The target is SSU ribosomal protein S30P / sigma 54 modulation protein, from Gammaproteobacteria.

Target sequence: MIIDITSKSIDITPTIRERIENRFAKLEKPQIPLIKPQVIITREKQDYKVEAKIGVPNGQLFASEQHEDLYAAINGLGHKLERQLRRHHTKPITERVDSSLDVNQSASSNL

Starting nanobody, numbered sequentially along the chain: QVQLQESGGGLVQPGGSLRLSCAASGFSFSDYSMRWYRQAPGEEREFVAFILGDASDINYADSVKGRFTISRDNGKNTLYLQMNSLKPEDTAVYFCVAIDDDGDRSWGQGTQVTVSS

All structures and binding outcomes described here are computed predictions, not measurements.

Trial 1 makes the binder edit S28→T in CDR1, which scores level with the starting design. Neither side chain keeps contact with the target, so the added methyl group appears to have nothing to act on. S28 stays.

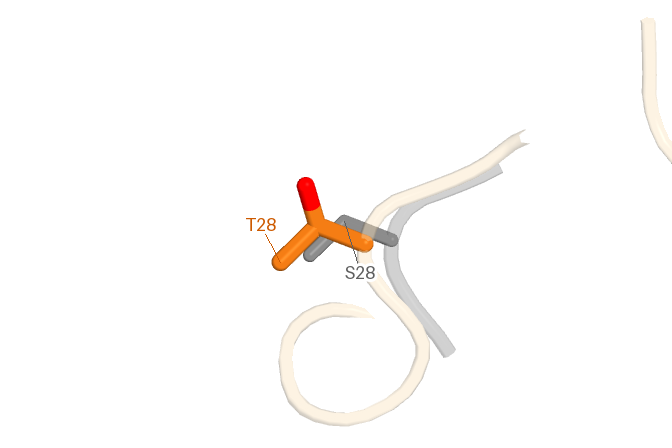
S28→T, with no target residue near enough to draw; close-ups show old side chains in gray, new ones in orange and target residues in blue. Throughout, dashed lines are the polar contacts of just the one model drawn; the text goes by what most predictions agree on, which may be fewer bonds.

Trial 2, D54→V in CDR2, scores far below the start. The aspartate hydrogen-bonds to target T13 and rests against target T15. Valine's side chain cannot form that bond, which may be why the variant has no reliably predicted binding mode.

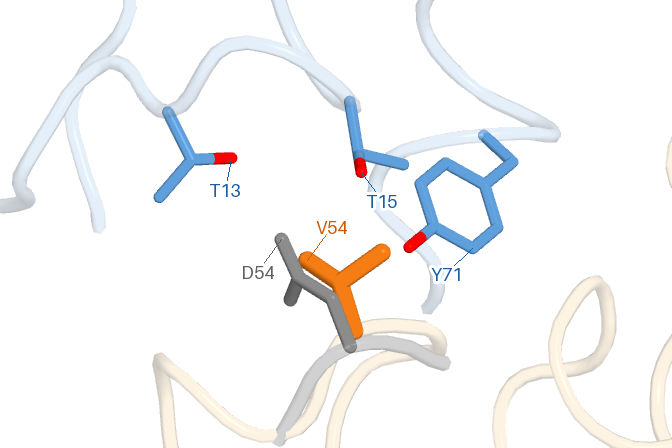
D54→V, overlaid on the earlier pose beside target T13, T15 and Y71.

In trial 3, D54→L is expected to reduce affinity sharply. Leucine offers more hydrocarbon for packing against target T15 but still no acceptor for target T13, and the complex again cannot be modelled with confidence.

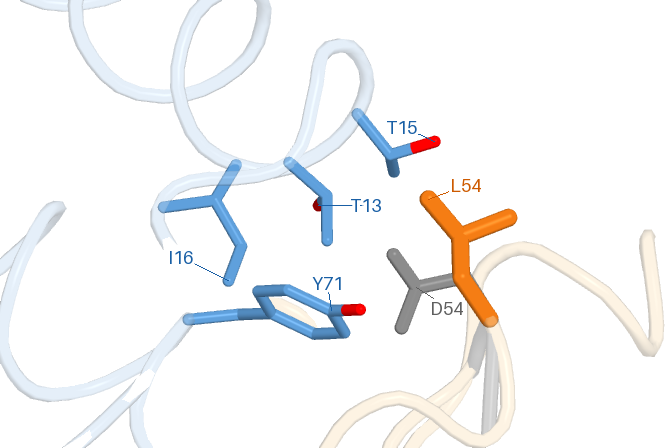
D54→L, overlaid on the earlier pose near target T13, T15, I16 and Y71.

Trial 4 combines I99→K, D101→L and G103→L in CDR3 and scores far below the start. Beforehand, I99 lies against target D69, D101 forms a salt bridge with target R19, and G103 skims target H67 and A72. The variant's placement is uncertain, and altered packing, lost charge pairing or crowding could each contribute.

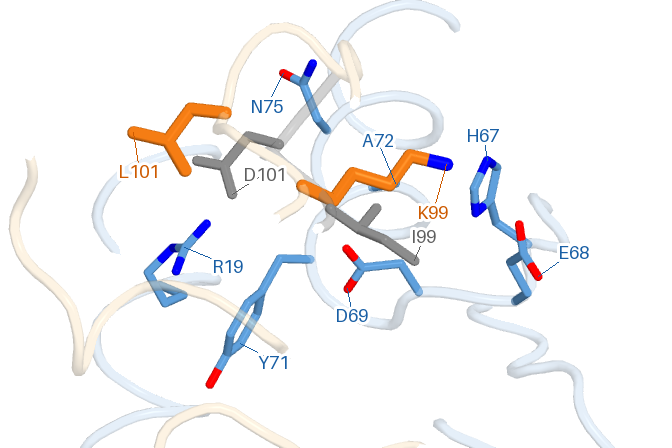
D101→L and I99→K, with target residues including R19, D69 and N75.

Trial 5 makes I99→R alone, and predicted affinity falls steeply. A positive charge might seem a natural partner for target D69, yet no dependable pose emerges. The isoleucine's packing on that residue suggests a space better suited to a compact hydrocarbon than to a long, charged side chain.

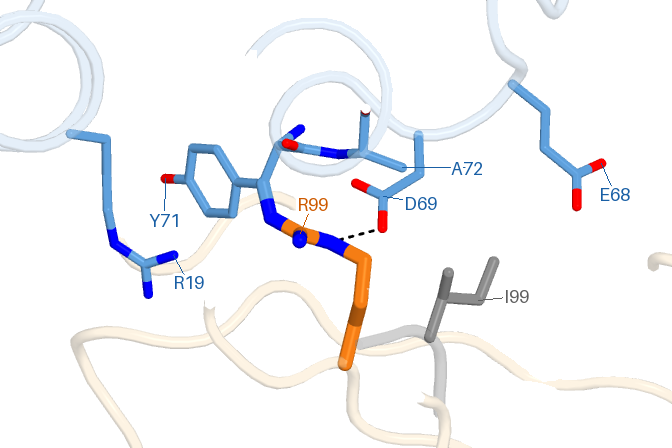
I99→R among target R19, E68, D69, Y71 and A72.

Trial 6, with D54→V, N59→K and G103→S, scores far below the start. In CDR2, N59 hydrogen-bonds to target R43, which lysine could repel, while serine enlarges the glycine near target A72. The new contacts are unresolved, but D54→V is damaging alone, so the other edits cannot be judged.

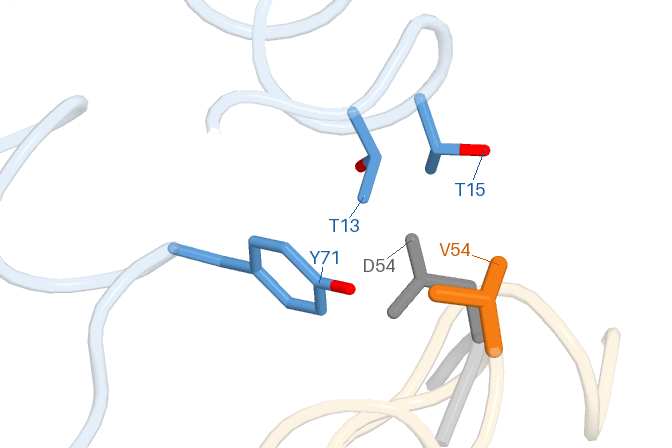
D54→V, superimposed on the earlier pose with target T13, T15 and Y71.

In trial 7, R105→K in CDR3 is expected to enhance affinity. Both residues form a salt bridge with target E68, lysine through a compact ammonium group and arginine through a broad guanidinium. The contacts do not explain the preference. The K105 variant becomes the best design so far.

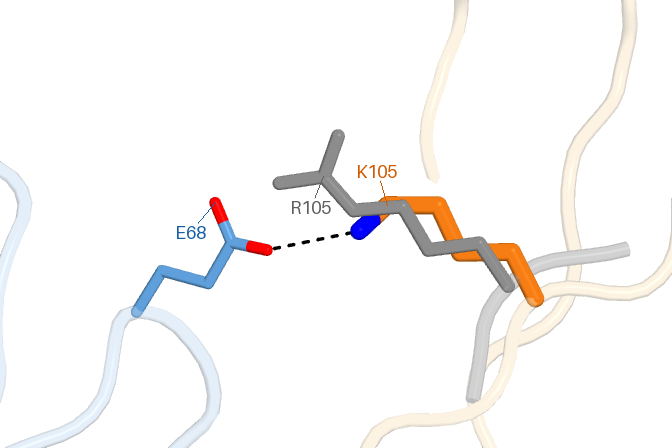
R105→K beside target E68.

Trial 8, D54→E, scores far below the best design so far. Glutamate keeps the charge and the contact with target T15 but loses the hydrogen bond to target T13. Neighbouring binder G53 also loses its backbone hydrogen bond to target Y71. One extra methylene apparently disturbs the loop's fit, so charge alone is not enough here.

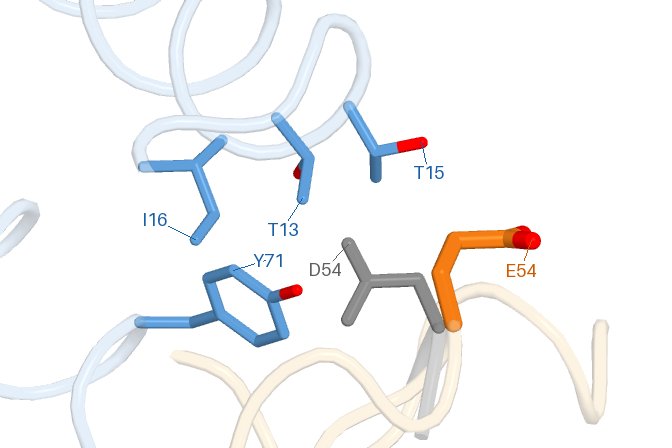
D54→E with target T13, T15, I16 and Y71.

Trial 9 joins R35→K in CDR1 with D101→V and D102→E in CDR3, and scores above the best design so far. K35 keeps the salt bridge and packing with target E68, without arginine's hydrogen bond to that residue's backbone. V101 and E102 preserve their predecessors' contacts with target N75. Valine gives up the salt bridge to target R19, but binder D31 takes it over, and binder L52 gains packing against target I16 and Y71. The benefit may lie in this rearrangement, though no single edit can be credited. All three are carried forward.

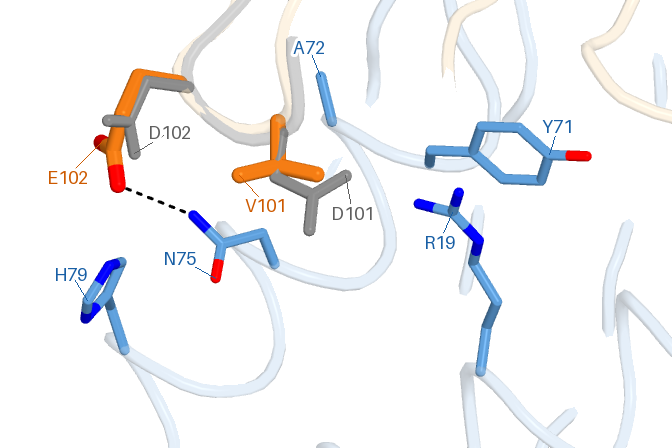
D101→V and D102→E near target R19, Y71, A72, N75 and H79.

Trial 10 introduces S33→H, K35→R and S56→V, which together are expected to reduce affinity greatly. In CDR1, the small S33 hydrogen-bonds to target D69, where a histidine ring may not fit. Position 35 reverts to arginine, and S56 in CDR2 only grazes target T13 and I16 before the edit. Without a trustworthy pose, the cause remains open.

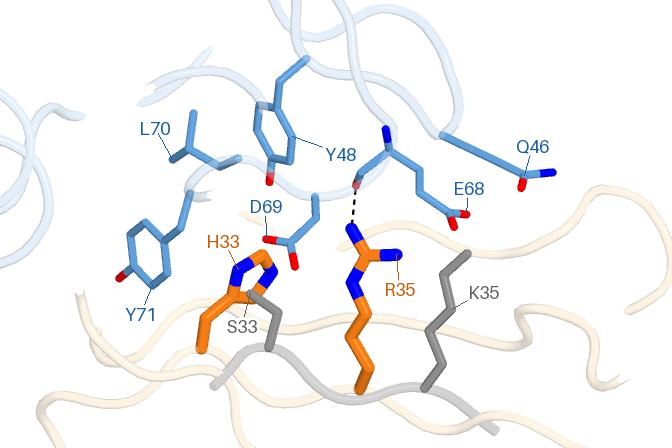
K35→R and S33→H, with target residues including Q46, E68, D69 and Y71.

In trial 11, N59→Y, E102→A and G103→H score far below the best design so far. The edits replace hydrogen-bonding partners of target R43 and N75 and put a ring where glycine lies close to target H67 and A72. Lost bonds and added bulk are both plausible causes, but the variant cannot be placed reliably.

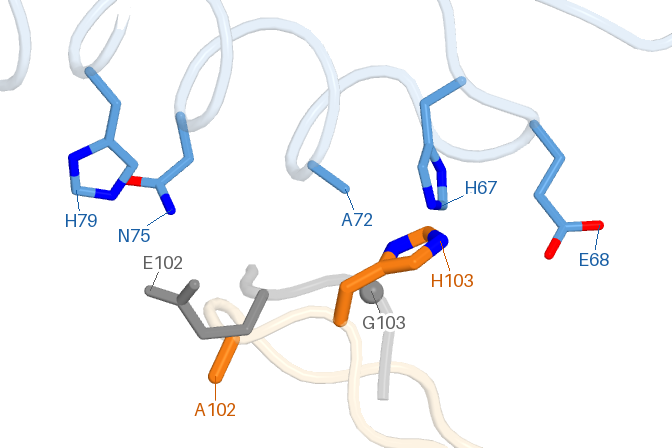
G103→H and E102→A, overlaid on the earlier pose near target H67, A72 and N75.

Trial 12 alters CDR2 with D54→W, S56→T and D57→E, and a large drop in affinity is predicted. D57 forms a salt bridge with target R43 and a hydrogen bond with target Y48, an arrangement a longer acid might strain. The new geometry is uncertain, however, and losing D54's bond to target T13 may be explanation enough.

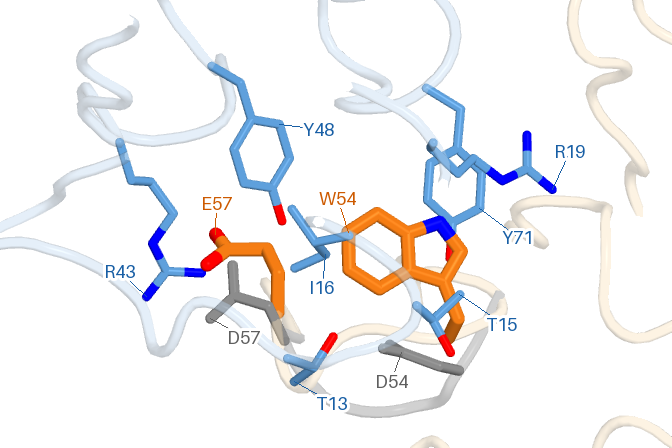
D54→W and D57→E, overlaid on the earlier pose near target T13, T15, R43 and Y48.

Trial 13, comprising S33→W, D100→M and E102→K, scores far below the best design so far. Tryptophan puts a bulky ring in place of the serine bonded to target D69, and lysine reverses the charge beside target N75. D100 in CDR3 has only marginal contact to lose. No convincing complex is predicted, and the effects cannot be separated.

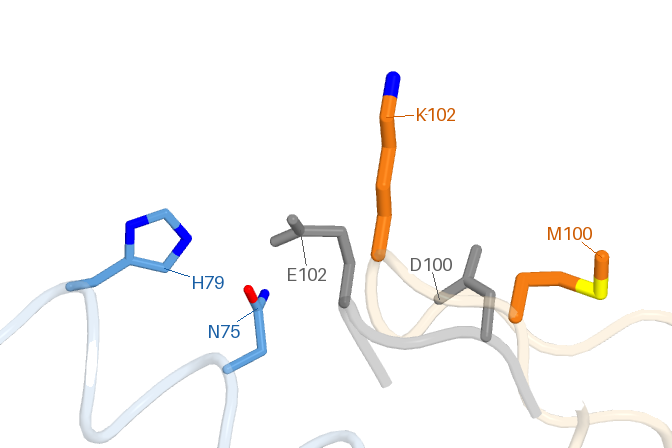
E102→K and D100→M, superimposed on the earlier pose with target N75 and H79.

In trial 14, I99→L leaves predicted affinity about unchanged. Leucine sits against target D69 as isoleucine does, although binder K35 loses its packing on target E68. Set beside the arginine result, this suggests that size and nonpolar character matter more here than branching. I99 stays.

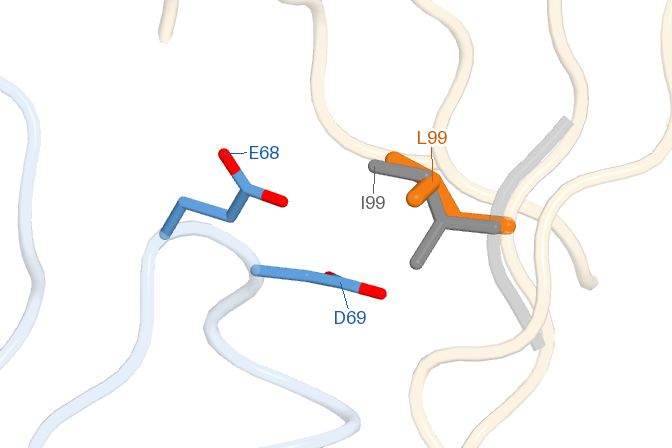
I99→L beside target E68 and D69.

Trial 15, N59→P, scores on a par with the best design so far. Proline still leans on target R43 but no longer hydrogen-bonds to it. Binder L52 also loses contact with target I16, and binder D54 loses a backbone hydrogen bond to target Y71. These interactions seem dispensable, or proline's rigidity may offset their loss. The edit is not adopted from this trial.

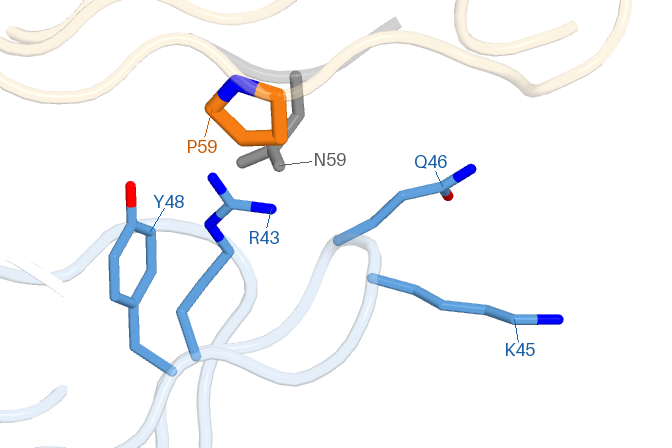
N59→P with target R43, K45, Q46 and Y48.

Trial 16 combines F50→L, I58→T and N59→P in CDR2 and is expected to enhance affinity. Where phenylalanine presses against target Y48 and D69, leucine only brushes them, and T58 lacks I58's backbone hydrogen bond to target R43. P59 now packs against both target R43 and Y48. Binder S33 gains contact with target Y71, and framework Y37 gains a hydrogen bond to target E68. Binder D31 loses its salt bridge to target R19, and the L52 and D54 losses of trial 15 recur.

A smaller residue at binder position 50 may let the surfaces settle differently. Proline alone is neutral, so the gain appears to need at least one of its companions. All three are carried forward.

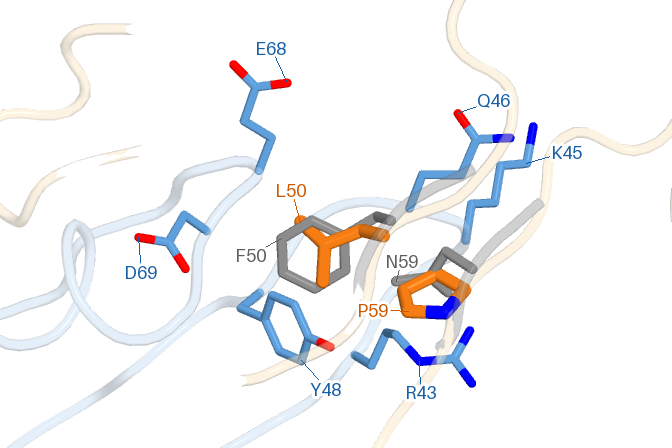
N59→P and F50→L, with target residues including R43, Y48, E68 and D69.

Trial 17 makes D31→E in CDR1, K35→R and V101→D, and scores far below the best design so far. E31 keeps the backbone hydrogen bond to target R19, and R35 adds hydrogen bonds to the backbone of target Q46 and E68. D101 keeps its backbone bond to target N75 and shifts its packing to target Y71, without recovering the salt bridge to target R19. Meanwhile, binder S33 and L52 lose their packing on target Y71, and P59 loses target Y48, which L50 now touches. The added hydrogen bonds may not repay the disturbed packing around these tyrosines, though no one edit can be blamed.

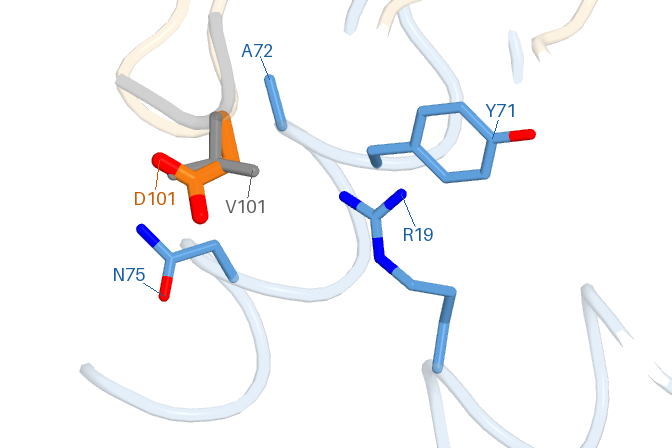
V101→D near target R19, Y71, A72 and N75.

The best design overall comes from trial 16. It carries R35→K, F50→L, I58→T, N59→P, D101→V, D102→E and R105→K, scores far above the start, and has a confidently modelled interface.

Final sequence: QVQLQESGGGLVQPGGSLRLSCAASGFSFSDYSMKWYRQAPGEEREFVALILGDASDTPYADSVKGRFTISRDNGKNTLYLQMNSLKPEDTAVYFCVAIDVEGDKSWGQGTQVTVSS

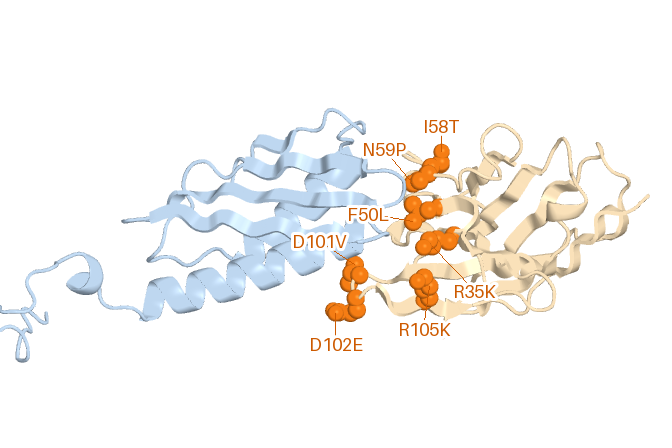
The final complex, with the target in pale blue, the binder in pale orange and side chains that differ from the start as orange spheres.

Against this target, the predictions favor a CDR2 anchored by short acids. Binder D54 bonds to target T13, and every replacement tried scores far lower, even glutamate. Binder D57 engages target R43 and Y48, though it is never tested alone. Between them, L52 packs against target Y48, L70 and Y71, and the G53 backbone bonds to target Y71. Proline at binder position 59 is favored in the company of L50 and T58.

Facing the target's acidic E68 and D69, the favored binder has lysines at 35 and 105, a hydrogen-bonding Y37, a small polar residue at 33, and isoleucine or leucine at 99. Binder positions 31 and 101 make backbone hydrogen bonds to target R19 and N75, and 101 needs no charge. Framework F47 and Y60 hold target Q46.

The predictions argue against replacing D54 or putting a long cation at 99. Less firmly, because the evidence comes from combined edits, they also disfavor bulk at binder positions 33 and 103, and trading packing on the target's tyrosines for extra hydrogen bonds.